Q: The target is a WbqC-like family protein from Pseudomonadota.

Target sequence: MHTSCKKVAILQSNYIPWKGYFDLIHDVDLFIFYDDVQYTHSDWRHRNKLMTRGGPRWLTIPAGHDLKRLICEVEIPDQSWKQQHRSIIEQNYRHAPFIKESQSLLDFLYVNSITNLSDYNQSAIKHLSNILGIHTQFTDSRLLANCAELNVTERYSEK

Starting minibinder: DEYLIAIILIYIFMKKNNLTLEEFKADGSYDGEFFVNIDDDDYKRFRVYFEKLGDDEFAIVIEEE

Structure prediction before any mutation:
Amino acid sequence: MHTSCKKVAILQSNYIPWKGYFDLIHDVDLFIFYDDVQYTHSDWRHRNKLMTRGGPRWLTIPAGHDLKRLICEVEIPDQSWKQQHRSIIEQNYRHAPFIKESQSLLDFLYVNSITNLSDYNQSAIKHLSNILGIHTQFTDSRLLANCAELNVTERYSEK
Amino acid sequence: DEYLIAIILIYIFMKKNNLTLEEFKADGSYDGEFFVNIDDDDYKRFRVYFEKLGDDEFAIVIEEE
């Protein structure tokens, strides 16, 4: 059965976002990453909190402080943060029964060669969504710019 | 596809005005319902709203009526 797209969400990508992010993904037919917008250093784009016995701890991707970049323009050539984050997670949950079953997920998240922040976040979100049984379609706002060029007549129409 | 047109119009408005999602919400140009014409007597109705996800973060949601 062919189903038309009925509900769409537009949101920036985040580093391993909260459950609510995935609830939104699940609730829509199409989820559009809006990563051609300004990168901000204090946002969820490059960091998230891990709850530890000593309280919350930030896992921060070393994306730097240049605010003139778009999210899709942020490159992180030094990959050492991946093993650092993995080690912190494994140590924090070393006694949890799920940690052994989580190794393939940790491999996906932290054993790869992705250096672009946007590409990394989008890849991780898609993978986590799949593990959660969420089959929502994804696209990127930059692809919408290409579609806009192809629909010149509609671009000049009143709303 | 009129749904795709609605999405593209919102995206173009945001990019041309260099808007964050917060600034787009504040602008209000697409607040509520809007219509995309198919032809003289035929159109589709859309809603735009904002779903809050936590501290100062929200998504744009576009829904066909």

A: All structures and binding outcomes here come from computation, not from experiment.

Q: What does E51R/G54M do to the binder?

A: Predicted affinity stays about the same. Binder Arg51 keeps the glutamate's contact with target Leu24 and adds a salt bridge to target Asp27, but sits near the like-charged target Lys7. Binder Met54 newly reaches target Trp18, and the pose shifts, trading other contacts. The starting design remains the parent sequence.

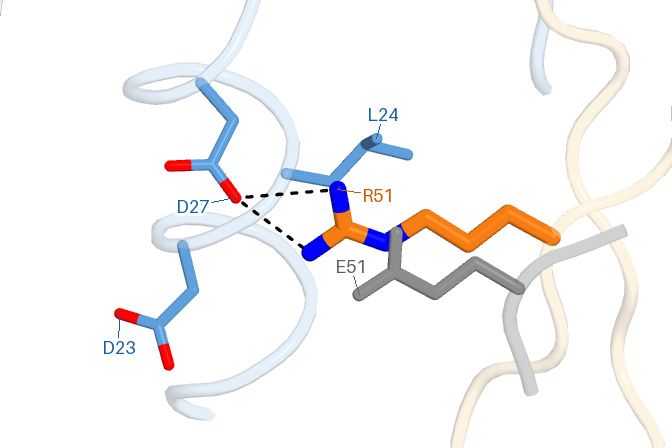
E51R near target Asp23, Leu24 and Asp27, with the old side chain gray, the new one orange and target residues blue. Dashes in these pictures mark polar contacts in a single prediction; only those that persist from model to model count as bonds in the text.

Q: What about Y11H/Y49W/E57F?

A: The modelled interaction gets weaker, with no reliable pose. In the parent sequence, Tyr11, Tyr49 and Glu57 hydrogen-bond to target Asp36, Lys7 and Asn14, respectively. Disturbing these polar pairings may be the cost.

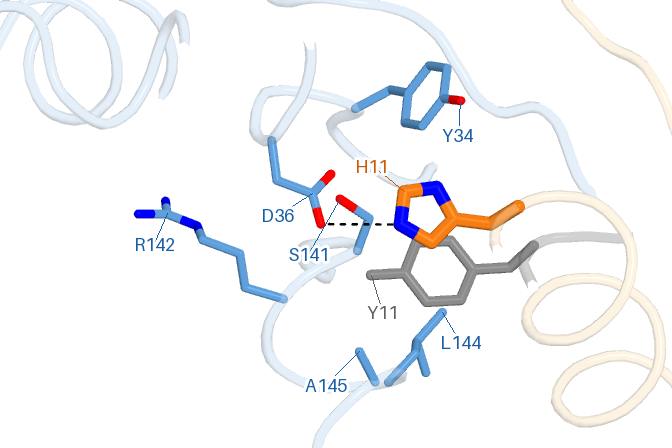
Y11H among target Tyr34, Asp36, Ser141, Leu144 and Ala145.

Q: And M14W/I60W?

A: Predicted affinity decreases, and the binder's placement becomes uncertain. Its Met14 and Ile60 lie against target Tyr34 and Ile10, where there may be too little room for tryptophan.

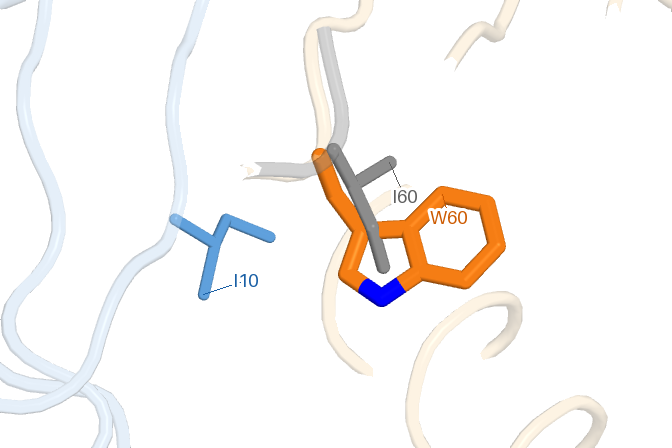
I60W beside target Ile10.

Q: How does E51R/I60A fare?

A: The modelled interaction gets stronger, making this the parent sequence. Binder Arg51 again pairs with target Asp27. Binder Ala60 keeps the backbone hydrogen bond to target Ile10 but gives up side-chain contact, while binder Met14 and Leu21 now reach that residue. The smaller side chain may let them settle closer, though neither replacement is tested alone.

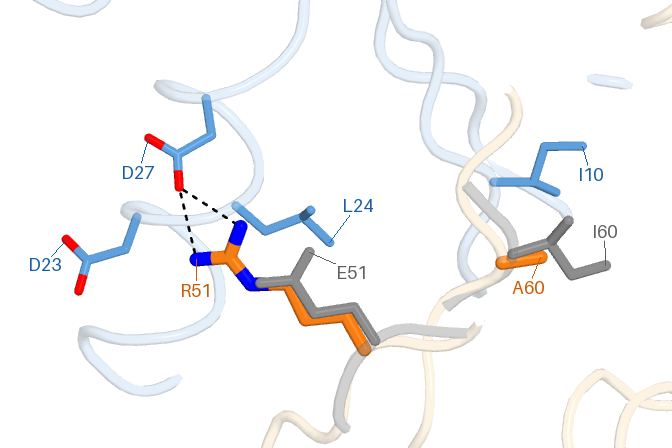
I60A and E51R with target Ile10, Leu24 and Asp27.

Q: What comes of Y3I/I5D/I7M/F35P?

A: Predicted affinity increases greatly, and all four replacements carry forward. In a shifted pose, binder Ile3 spans target Cys5 through Val8, where the tyrosine reaches only Cys5 and Lys6. Flexible binder Met7 keeps target Val8 and exchanges Leu144 for Ile10 and Ile32. Binder Asp5 and Pro35 give up contacts with target Val152 and Ser157. A better hydrophobic fit along the first helix is plausible, but the credit cannot be divided.

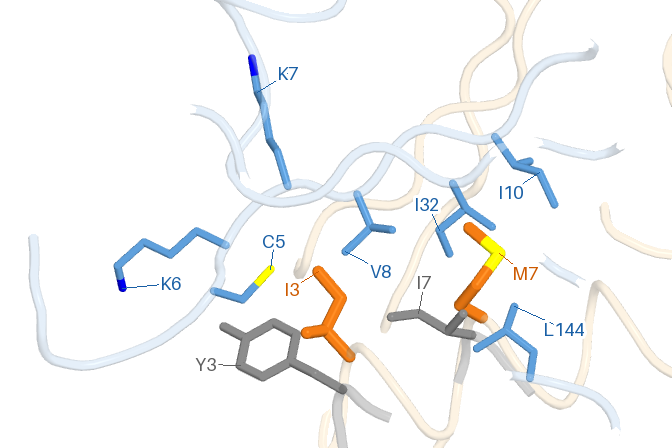
Y3I and I7M with target Cys5 through Val8, Ile10, Ile32 and Leu144.

Q: What happens with D5K/T20I/D55P?

A: The modelled interaction gets much weaker, leaving no trustworthy pose. Binder Asp5 only grazes target Asn151, and binder Thr20 and Asp55 are similarly peripheral, so the contacts do not explain the loss.

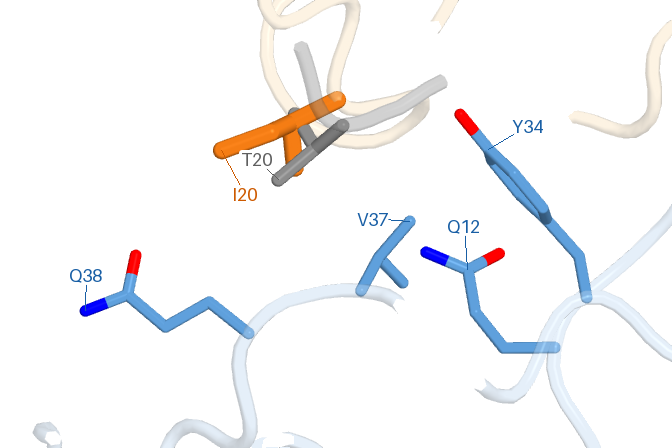
T20I near target Gln12, Tyr34, Val37 and Gln38.

Q: And M7Q/L21Y/L53V/A60S?

A: This step sharply decreases predicted affinity, and the pose is unresolved. Binder Met7, Leu21 and Leu53 cover a hydrophobic target surface that includes Ile10 and Leu11. Polar glutamine or bulkier tyrosine may suit it poorly, but no single replacement can be blamed.

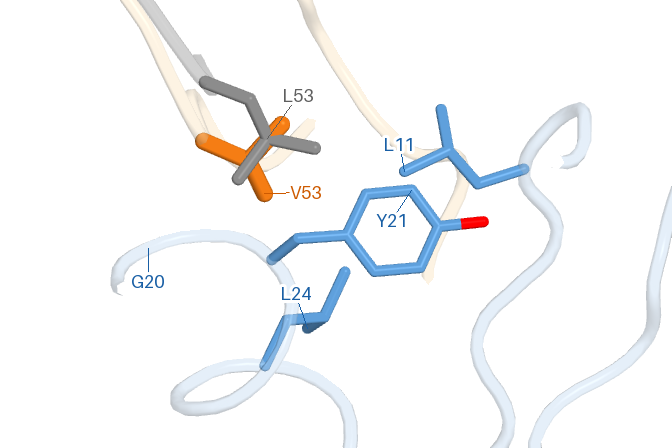
L53V among target Leu11, Gly20, Tyr21 and Leu24.

Q: What does L19I/A59P give?

A: A much weaker modelled interaction, without a dependable pose. Binder Leu19 bonds through its backbone to target Tyr34, and binder Ala59 rests on target Leu11. Proline at 59 could distort the binder's third strand, which pairs with a target strand.

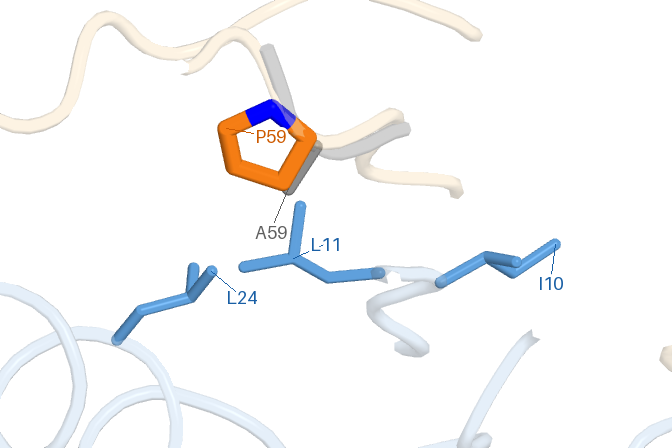
A59P near target Ile10, Leu11 and Leu24.

Q: How about R51H/I62P?

A: Predicted affinity decreases steeply, and no clear pose emerges. Shorter, mostly neutral histidine probably loses the salt bridge to target Asp27. Binder Ile62 shares a backbone hydrogen bond with target Val8, and proline, lacking an amide hydrogen, is likely to disrupt that pairing.

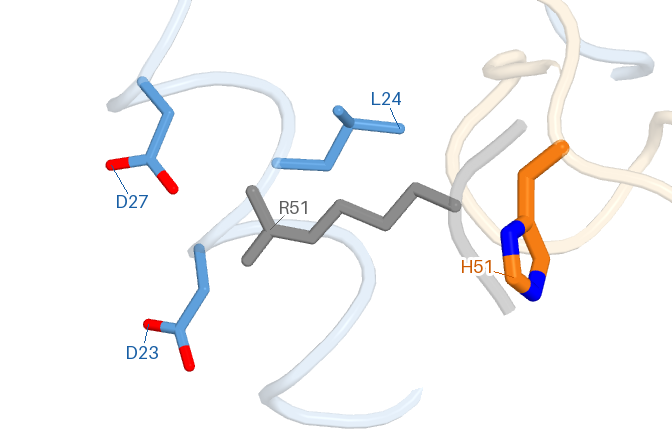
R51H overlaid on the parent sequence's pose, near target Asp23, Leu24 and Asp27.

Q: What follows from M7A/I8L/E57F/A60S?

A: The modelled interaction becomes far weaker, and the new contacts are uncertain. Alanine probably cannot fill binder Met7's place against target Val8, Ile10 and Ile32. Phenylalanine also cannot reproduce binder Glu57's hydrogen bond to target Asn14 or its salt bridge to target Arg45. Either loss could matter.

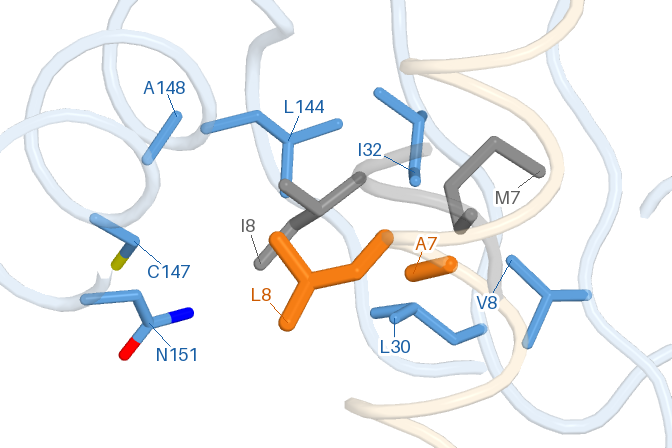
M7A and I8L overlaid on the parent sequence's pose, near target Val8, Ile32, Leu144 and Ala148.

Q: And R51E/A60I/I62V?

A: Predicted affinity decreases. Binder Glu51 loses the salt bridge to target Asp27, Ile60 regains side-chain contact with target Ile10, and Val62 keeps the backbone bond to target Val8. This step undoes the earlier E51R/I60A pair, which likely accounts for the decline.

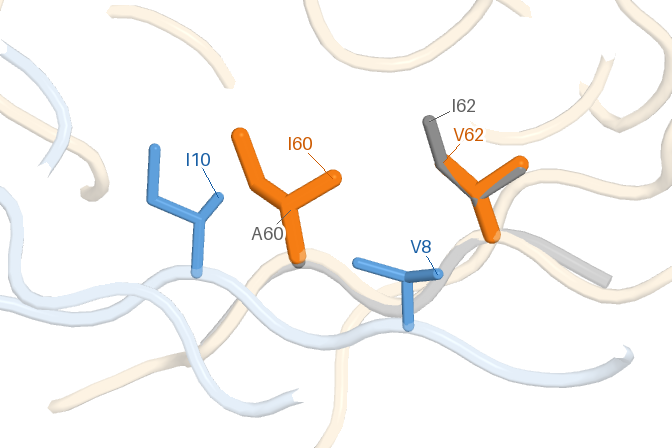
A60I and I62V beside target Val8 and Ile10.

Q: What is the effect of I10A/M14L/K15R?

A: The modelled interaction weakens greatly, and the binder cannot be placed reliably. In the parent sequence, Met14 touches target Tyr34 and Lys15 bonds to the backbone of target Asp36, so their exact shapes may matter. The binder's own Ile10 has no consistent target contact but might support the fold.

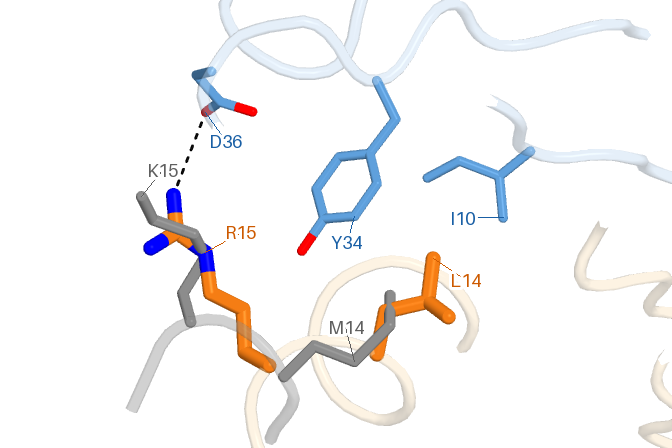
K15R and M14L with target Ile10, Tyr34 and Asp36.

Q: How does Y11A/T20L turn out?

A: There is a large decrease in predicted affinity. Binder Tyr11 nestles among target Tyr34, Asp36, Ser141, Leu144 and Ala145, hydrogen-bonding to that aspartate, whereas Ala11 meets only target Ile10. The pose shifts, and binder Ile3 leaves target Cys5 through Lys7. Binder position 20 has little contact either way, so the missing ring is the likelier cause.

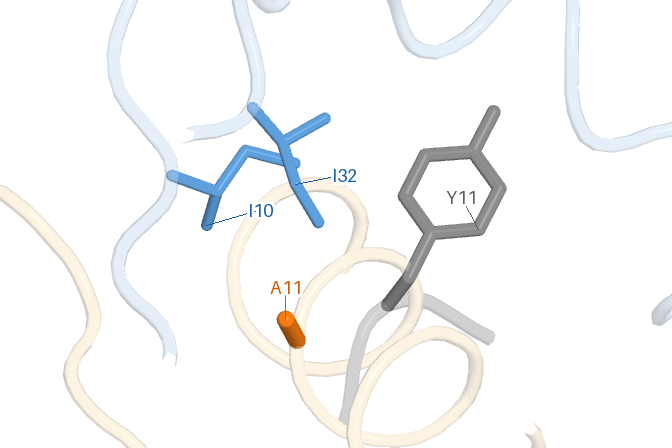
Y11A near target Ile10 and Ile32, with the old binder overlaid on the new pose.

Q: What about D1S/L53V/I62V?

A: Predicted affinity increases, and this becomes the parent sequence. Binder Val53 keeps target Leu11 and Leu24, adds target Gly20 and Tyr21, and forms a backbone hydrogen bond with that tyrosine. Short, strand-favoring valine may allow a closer approach, although it does not rescue the earlier step containing L53V. Binder Val62 retains its bond to target Val8, Ser1 makes no lasting contact, and binder Glu22 gains a salt bridge to target Arg45. The gain belongs to the combination.

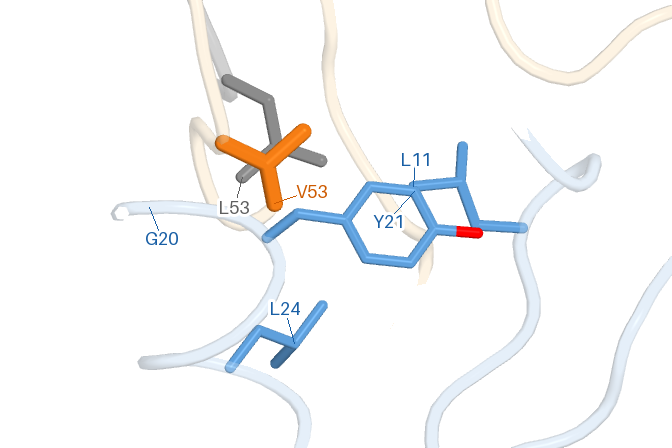
L53V with target Leu11, Gly20, Tyr21 and Leu24.

Q: And E22Q/K25L/G54M?

A: The modelled interaction gets much weaker, with no settled pose. Binder Glu22 hydrogen-bonds to target Gln12 and pairs with target Arg45, a charge pairing that glutamine cannot supply. That may contribute, as may the replacements at binder Lys25 and Gly54, despite their scant target contact.

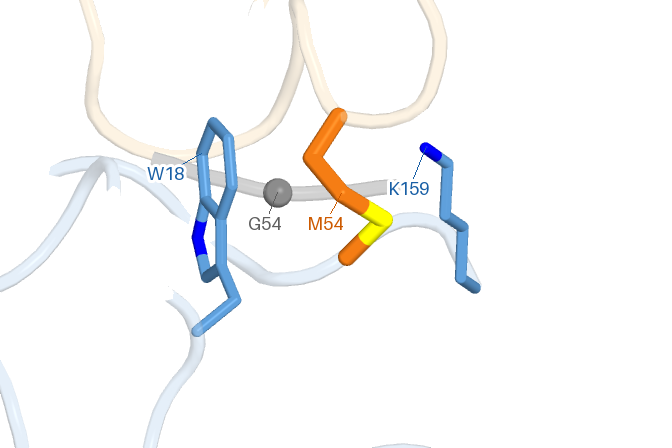
G54M near target Trp18 and Lys159.

Q: What does M7A/L21V/V62P do?

A: Predicted affinity decreases heavily, and the pose is in doubt. Shortening binder Met7 and Leu21 probably thins the packing over target Val8 through Gln12, while proline again threatens the backbone bond to target Val8.

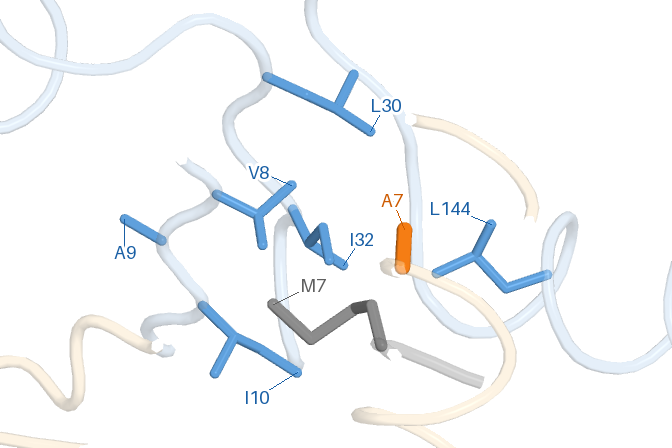
M7A near target Val8, Ala9, Ile10 and Ile32.

Q: How about A6H/K25L?

A: A far weaker modelled interaction results, with no credible pose. Neither binder Ala6 nor Lys25 steadily touches the target, so contacts offer no explanation. Both steps containing K25L fare poorly, but neither isolates it.

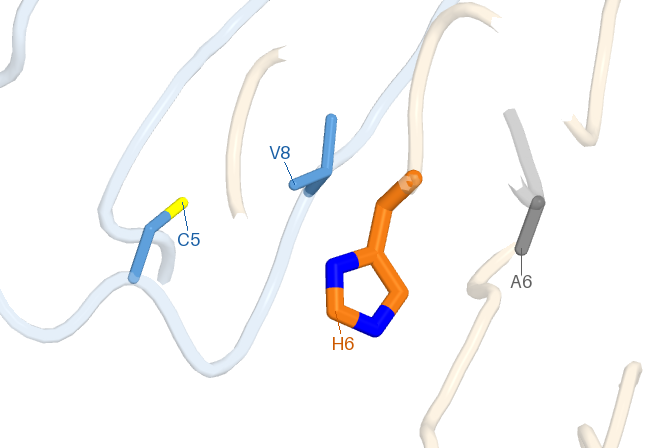
A6H overlaid on the parent sequence's pose, near target Cys5 and Val8.

Q: Which design comes out best overall?

A: The one carrying D1S/Y3I/I5D/I7M/F35P/E51R/L53V/I60A/I62V. Its predicted affinity is far higher than the starting design's, and its interface is modelled with confidence.

Final sequence: SEILDAMILIYIFMKKNNLTLEEFKADGSYDGEFPVNIDDDDYKRFRVYFRKVGDDEFAAVVEEE

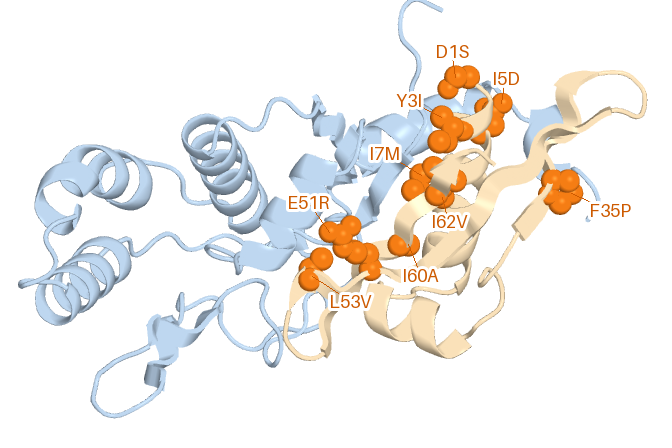
The final complex, with the target pale blue, the binder pale orange and side chains that differ from the start as orange spheres.

Q: What does this target want from a binder?

A: The predictions favor a strand whose backbone at binder positions 60, 62 and 64 pairs with target Ile10, Val8 and Lys6, with small alanine at 60 and valine or isoleucine at 62. Around it, hydrophobic binder Ile3, Met7, Met14 and Leu21 cover the target from Cys5 to Gln12, and compact Val53 fits against target Gly20 and Tyr21. Binder position 11 appears to need tyrosine's ring and hydroxyl beside target Tyr34 and Asp36.

They also favor complementary polar groups: binder Arg51 facing target Asp27, binder Glu22 and Glu57 facing target Arg45, and binder Lys15 at the backbone of target Asp36.

They disfavor proline in the pairing strand, alanine at binder position 7 or 11, tryptophans at 14 and 60, and removal of the salt-bridging charges. Because the replacements come in groups, each of these preferences is an inference.